Mutating a minibinder against a Rieske domain

A tryptophan, set in a loop between a proline and a histidine, is the landmark of this site. Nearby strands add a serine, a tyrosine, an isoleucine and two acidic side chains. The target is a Rieske domain-containing protein from unclassified candidate division NC10, and the binder has 92 residues. Every structure and binding change here is computed, not measured in a laboratory.

Target: MARLVKVGDINELTPGQGKLVQVDGQDIALFNVNGTYYAMGAVCPHEEGPLHEGEVDGDTIICPWHSYDFNVKTGECSVDSELRVTTYVVKTEGKDLLIEVA

Starting binder: GFTLEDAREAMPGRSEALVERFHRAVLEQMRLLLGMSEAEFERREPEVFERYARPADLKALGGHVKRALRRGETDIDAIVRDNLERIIEAHR

Modelled complex:
Amino acid sequence: MARLVKVGDINELTPGQGKLVQVDGQDIALFNVNGTYYAMGAVCPHEEGPLHEGEVDGDTIICPWHSYDFNVKTGECSVDSELRVTTYVVKTEGKDLLIEVA
Amino acid sequence: GFTLEDAREAMPGRSEALVERFHRAVLEQMRLLLGMSEAEFERREPEVFERYARPADLKALGGHVKRALRRGETDIDAIVRDNLERIIEAHR
Repeated sequence: MARLVKVGDINELTPGQGKLVQVDGQDIALFNVNGTYYAMGAVCPHEEGPLHEGEVDGDTIICPWHSYDFNVKTGECSVDSELRVTTYVVKTEGKDLLIEVA
Repeated sequence: GFTLEDAREAMPGRSEALVERFHRAVLEQMRLLLGMSEAEFERREPEVFERYARPADLKALGGHVKRALRRGETDIDAIVRDNLERIIEAHR
């Protein structure tokens, strides 16, 4: 059964900004992409770079360490099809940002 | 090694002039970062790329250069060196 966990407020995350949150001891990166919120695992599967510090480029997050990119909707890496990150559903309720976790 | 065809694949859709410039920058910066003479690098290039830079790393580097150029940066050697140094460190 999935549950919703509050991870912040819409006012804490401006467009193009990423933020690190923790849910159940897992590091999750939360992004505002042109007013739509996305969440993915924060640890780059290439060499463990911090995806929450990555550049937002369209629908992709660019890891700051080696520039591996990950799609915010699918979690897929364009330069290595064997790499992906877990994505999470983000919901808003009023001003609250919530992540759906299993 | 890192061939011109490899550089073309890392920069799809880009002009041949840019592909050639990128190719030269990667070779030169790899050599300099590893502290090799030109002669040593010519001799060891296949080994160097096999050891220090996966194909995915070089494609990601191509994307890095593309994004930097779009932002108005012009020094391709510096752009390449910045990312490539981290790639090498990951494989030490």

On binder helix 4, Ala56, Lys59 and Ala60 cover a patch formed by target Ser67, Tyr68 and Val79, and binder Asp57 hydrogen-bonds to target His46 and Tyr68. Binder Arg67 lies against target Asp57 and Ile62, while Arg70 and Arg71 pair with target Asp57 and Glu55. From helix 5, Asn83 reaches target Ser67, Arg86 meets target Trp65 and His66, and Ala90 rests on target Glu47 and His66. This design is our first lead.

1. Q: Does A56E/N83S leave binding better or worse than in the starting design? A: Far worse, by prediction. Binder Ala56 sits against target Tyr68 and Val79, and Asn83 hydrogen-bonds to target Ser67, but the mutant cannot be placed reliably. Glutamate may suit that nonpolar patch poorly, and serine may be too short to reach its partner.

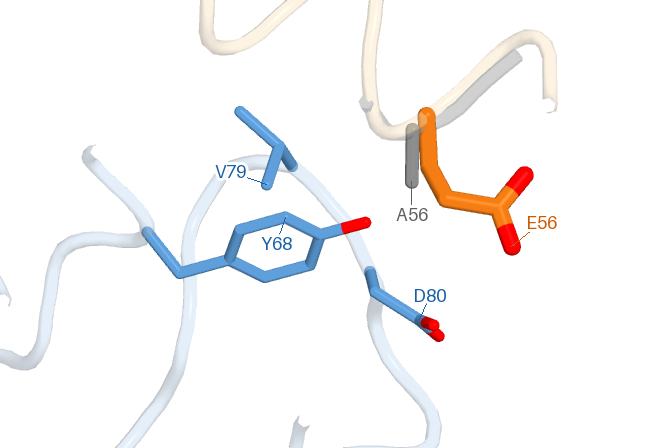
A56E overlaid on the earlier pose, with the old side chain gray, the new one orange, and target Tyr68, Val79 and Asp80 blue. Each close-up shows one of several predicted models, with close polar atoms joined by dashes; only those that persist from model to model count as bonds in the text.

2. Q: If the current lead acquires R70Y/R71M, which way does binding move? A: Sharply downward, the model says. Both helix 4 arginines form salt bridges, to target Asp57 and Glu55, and neither replacement is charged. No dependable pose remains, which suggests that this acidic strand needs at least one positive partner here.

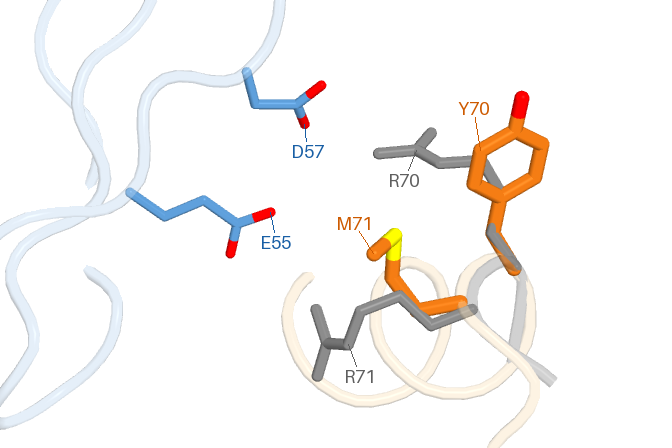
R70Y/R71M overlaid on the earlier pose, beside target Glu55 and Asp57.

3. Q: What does N83H do to affinity? A: It greatly raises predicted affinity. Like asparagine, histidine hydrogen-bonds to target Ser67, but it also bonds to the backbone of target His66 and lies against both residues. A ring offering polar atoms and a flat face seems well matched to this spot. Binder Ala56 also gains contact with target Asp80. This mutant becomes the current lead.

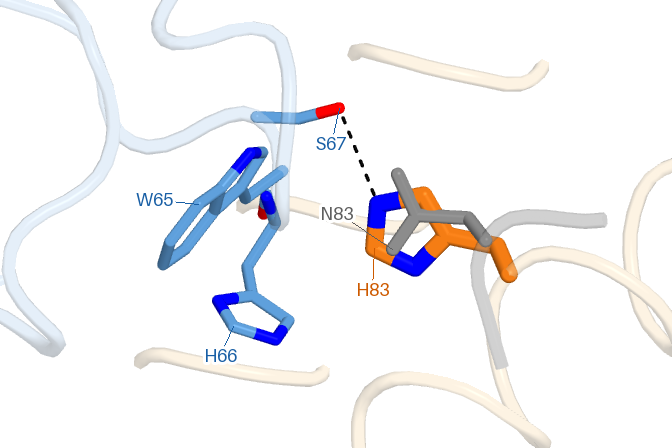
N83H with target Trp65, His66 and Ser67.

4. Q: Is the R70L/H83S mutant going to bind worse? A: Yes, far worse in the model. Leucine cannot reproduce Arg70's salt bridge to target Asp57, and serine lacks the ring that His83 lays against target His66 and Ser67. Either loss could explain why the binder's placement becomes uncertain.

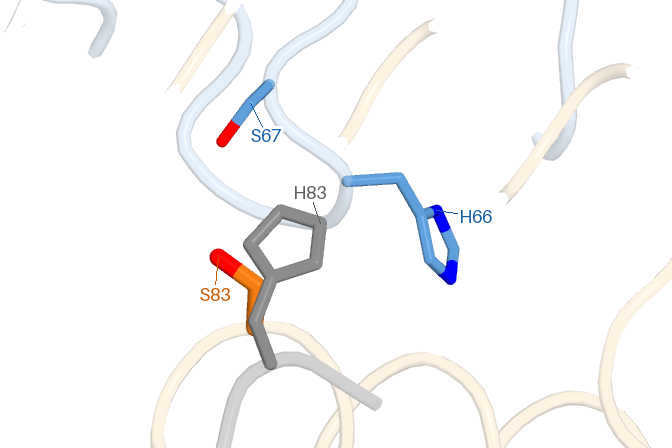
H83S with target His66 and Ser67.

5. Q: Is binding better or worse after D57P/R67F? A: Much worse, as computed, with no trustworthy pose. Binder Asp57 bonds to target Tyr68 through both side chain and backbone, and Arg67 leans on target Ile62. Proline has no carboxylate or amide hydrogen and may distort helix 4, while phenylalanine removes a positive charge near the target's acidic strand.

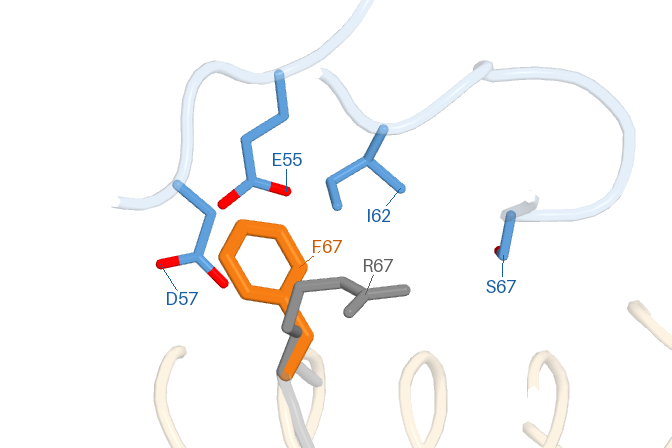
R67F overlaid on the earlier pose, near target Glu55, Asp57, Ile62 and Ser67.

6. Q: Suppose we add A56I/R86D: where does binding go? A: Steeply down, the prediction says, leaving the pose unresolved. Isoleucine may crowd the spot where binder Ala56 meets target Tyr68, Val79 and Asp80. Aspartate reverses the charge of Arg86 and cannot donate a hydrogen bond to the backbone of target Trp65.

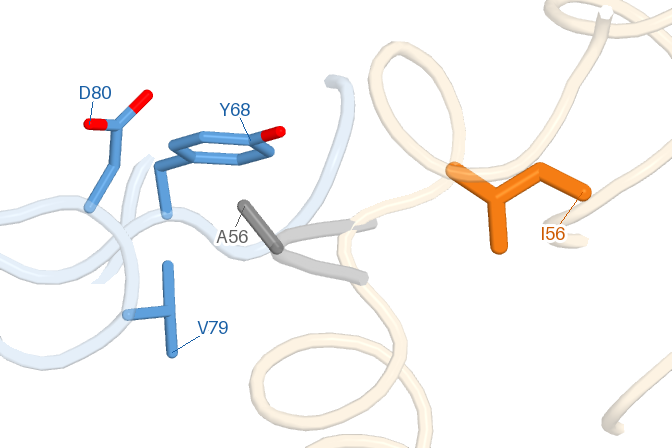
A56I overlaid on the earlier pose, against target Tyr68, Val79 and Asp80.

7. Q: How does R71H/R86V affect affinity? A: It lowers modelled affinity greatly, and no convincing complex forms. Histidine, shorter and mostly neutral, is probably a poor substitute in Arg71's salt bridge to target Glu55. Valine's side chain cannot replace the bond from Arg86 to the target's Trp65 backbone.

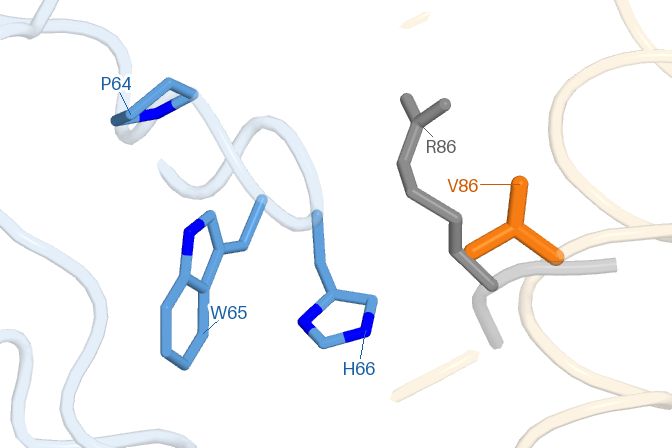
R86V with target Pro64, Trp65 and His66.

8. Q: Will R67K/R86Y weaken binding? A: Yes, a large drop is predicted. In the current lead, Arg67 contacts target Ile62 and Arg86 bonds to target Trp65; the mutant has no reliable pose to compare. Lysine keeps the charge but changes the shape, and tyrosine puts a neutral ring in place of a flexible cation. Either could be responsible.

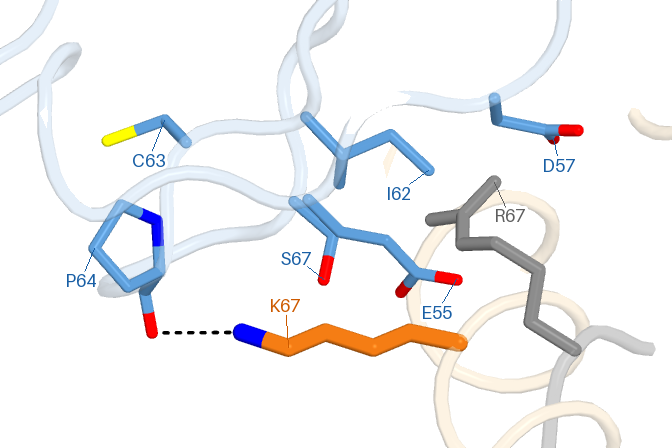
R67K with target Glu55, Asp57, Ile62, Pro64 and Ser67.

9. Q: Does I87S make for better or worse binding? A: Worse, in the prediction. Both isoleucine and serine at this helix 5 position only graze target His66, but binder His83 stops packing against target Ser67. A nonpolar side chain at 87 may help seat the histidine one turn away.

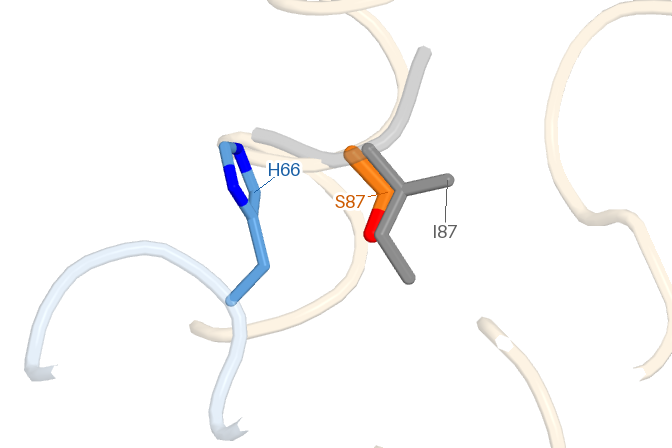
I87S beside target His66.

10. Q: With R14A/I87V in the current lead, which direction would binding take? A: Upward, as modelled. Binder loop position 14 has no lasting target contact before or after, and Val87 brushes target His66 just as isoleucine does. The contacts do not explain the gain, and neither mutation can claim it alone. Both are carried forward.

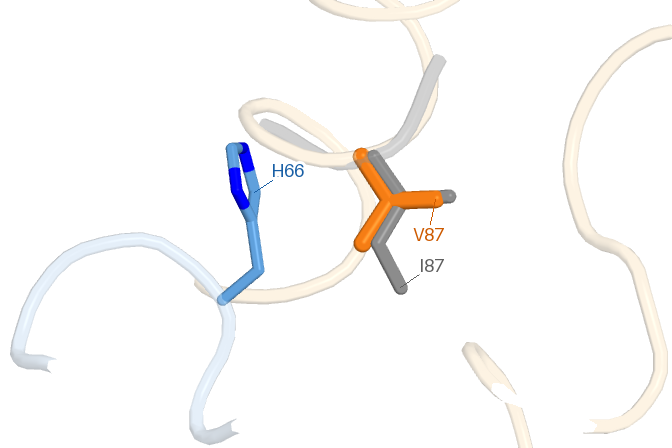
I87V beside target His66.

11. Q: What happens to affinity with H64R/V87I? A: Computed affinity falls a long way. Binder positions 64 and 87 still only skim target Ser67 and His66, respectively. However, His83 loses its hydrogen bond and packing with target Ser67, and Arg86 shifts its bond from the backbone of target Trp65 to that of Pro64. The larger side chains may nudge helix 5 out of place.

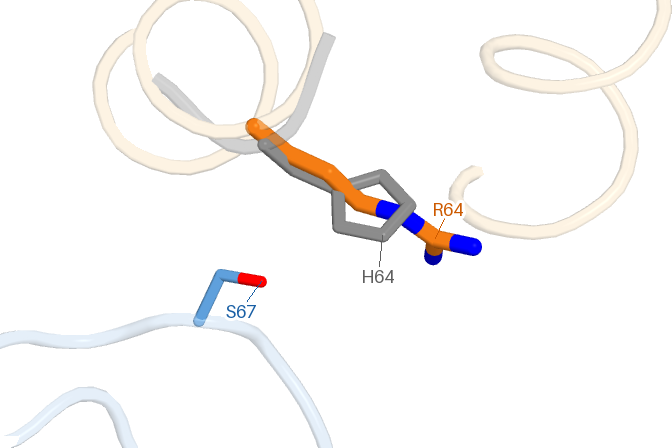
H64R beside target Ser67.

12. Q: Does the R54S/R86K mutant bind worse? A: No, it is predicted to bind better. Binder loop position 54 goes from no stable contact to a light touch on target Tyr68. Lys86 gives up arginine's hydrogen bonds to target Trp65 and His66 and merely brushes that loop, though it stays positive. These contacts offer no clear reason for the gain. Both mutations join the current lead.

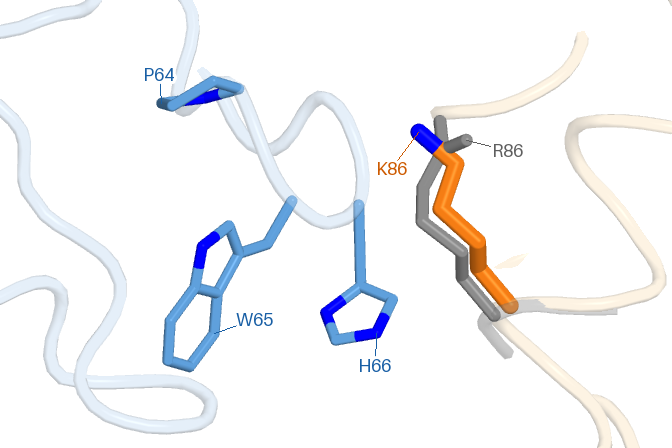
R86K with target Pro64, Trp65 and His66.

13. Q: Is the binder better or worse off with E47S? A: Neither; predicted binding is about equal. Binder position 47, on helix 3, makes no sustained target contact as glutamate or serine. Lys86 picks up a bond to the backbone of target Pro64 without evident benefit, and the mutation is not kept.

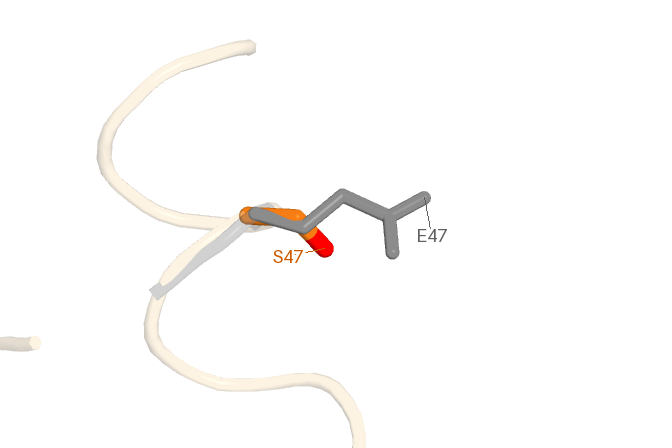
Binder mutation E47S, with no target residue close enough to draw.

14. Q: Were the current lead to take on R67P/K86L, how would binding move? A: Far downward, by computation, with no settled pose. Proline replaces the arginine resting on target Ile62 and probably disrupts helix 4. Leucine removes the positive charge that Lys86 holds near target Pro64, Trp65 and His66, which may add to the loss.

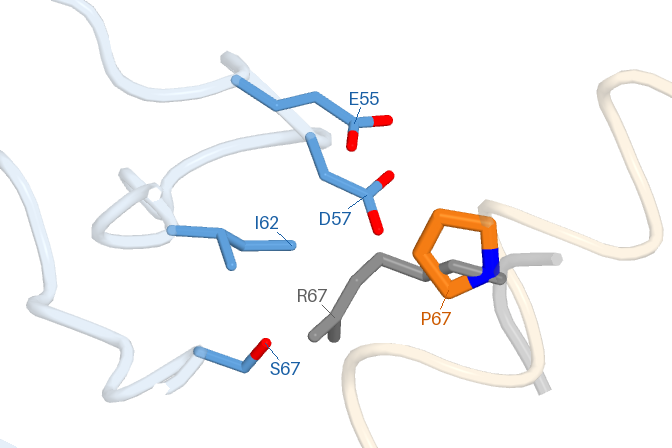
R67P with target Glu55, Asp57, Ile62 and Ser67.

15. Q: What does R67Q/A90Q do to affinity? A: It cuts expected affinity severely, and the binder cannot be positioned with confidence. Arg67, against target Ile62, becomes shorter and neutral beside an acidic strand. Ala90, just within reach of target Glu47 and His66, becomes larger and may not fit. We cannot separate the two effects.

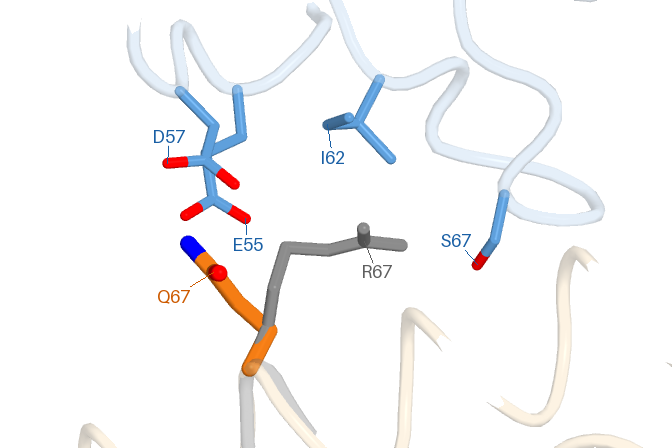
R67Q overlaid on the earlier pose, near target Glu55, Asp57, Ile62 and Ser67.

16. Q: Is D57L going to make binding worse? A: Yes, much worse, according to the model. Binder Asp57's hydrogen bonds to target Tyr68 vanish, and leucine makes only glancing contact with target His46 and Tyr68. Binder His83 also loses its packing on target Ser67, and a new bond from Lys86 to the target's Pro64 backbone does not compensate. This lone mutation suggests that aspartate's polar contacts help align the wider interface.

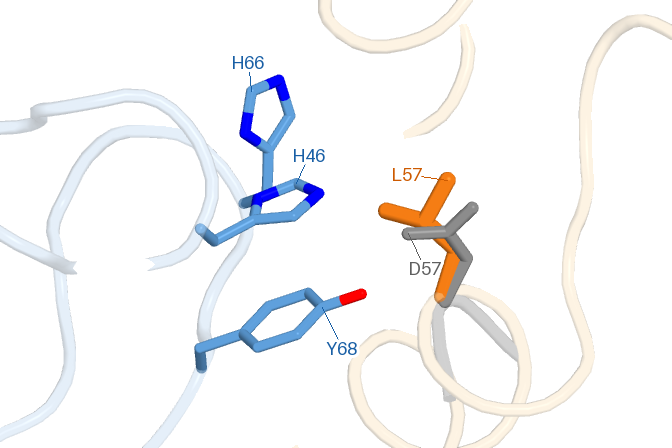
Binder mutation D57L with target His46, His66 and Tyr68.

17. Q: Does R21A/I76M bind better or worse than the current lead? A: Neither; modelled binding looks about the same. Binder positions 21, on helix 2, and 76, on helix 5, have no persistent target contact in either form, which probably explains their tolerance. The current lead stands.

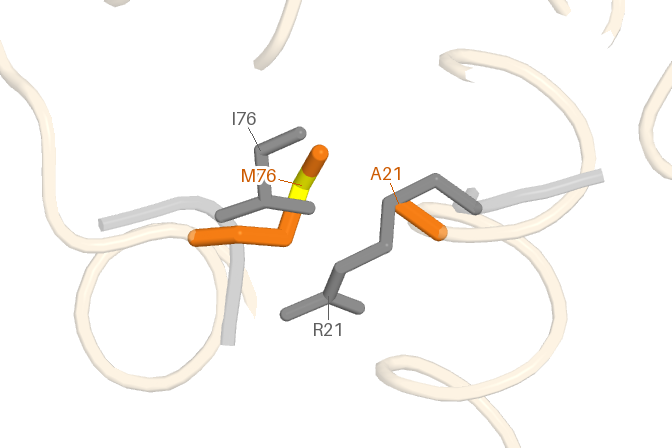
R21A/I76M, with no target residue near enough to show.

18. Q: Imagine adding S54T/A90F: which way does binding shift? A: Downward, the model predicts. Threonine, like serine, scarcely reaches target Tyr68. Phe90 packs against target His46, Glu47 and His66, where alanine only brushes the last two. More contact need not help: a large nonpolar ring may suit this polar patch badly, although Thr54 could share the blame.

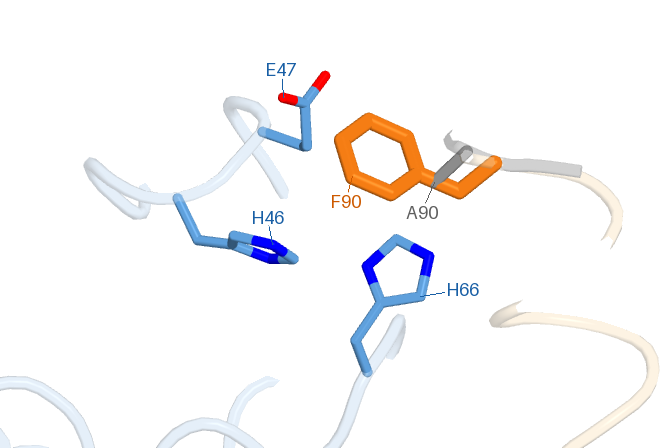
A90F with target His46, Glu47 and His66.

19. Q: How does affinity respond to K59R/R71M? A: It drops steeply in the prediction. Arg59 keeps lysine's contact with target Val79 and adds a hydrogen bond to its backbone, and binder Ala60 gains contact with the same valine. Met71, however, loses the salt bridge to target Glu55. That is the likelier cause, since every mutant replacing Arg71 fares badly, though none changes it alone.

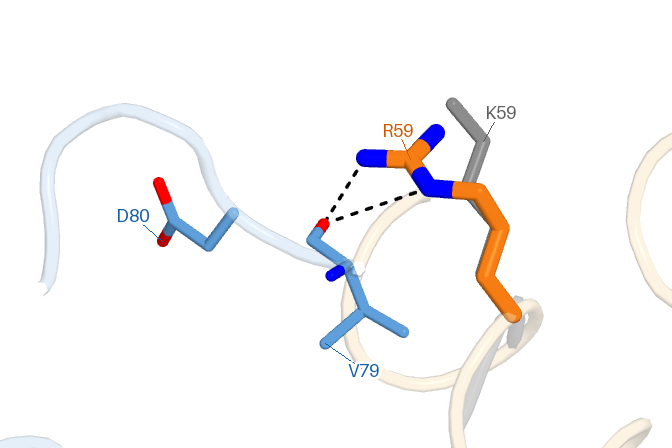
K59R with target Val79 and Asp80.

The best design overall is mutant 12, which carries R14A/R54S/N83H/R86K/I87V. Its interface is modelled with confidence, and it is predicted to bind far better than the start.

Final binder: GFTLEDAREAMPGASEALVERFHRAVLEQMRLLLGMSEAEFERREPEVFERYASPADLKALGGHVKRALRRGETDIDAIVRDHLEKVIEAHR

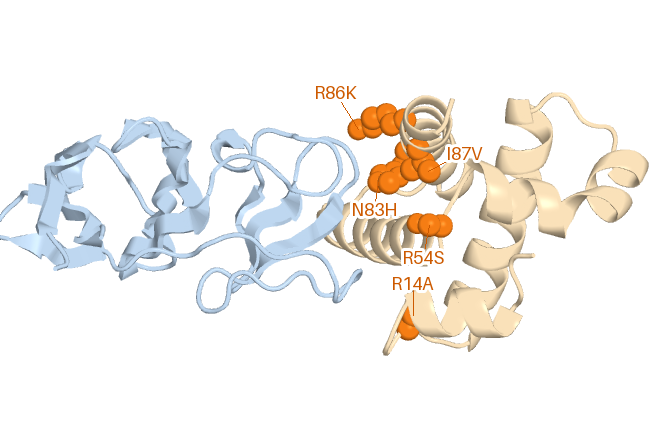
The final complex, with the target pale blue, the binder pale orange and the side chains that differ from the start as orange spheres.

So what does this target want? The predictions most clearly favor histidine at binder position 83, bonding and packing with target His66 and Ser67, and aspartate at binder position 57, bonding to target Tyr68. Single mutations support both. They also favor arginines at 67, 70 and 71, facing target Ile62, Asp57 and Glu55, and a small residue at 56, though that evidence comes from paired mutations. Binder Lys59 and Ala60 complete the cover over target Val79, Ser67 and Tyr68.

At the rim, the favored designs have a flexible cation at binder position 86, a modest nonpolar residue such as valine at 87, and alanine at 90. The predictions argue against removing the charges facing the acidic strand, putting proline in helix 4, or adding bulk at binder positions 56, 64 and 90, although each of these changes comes with a second mutation.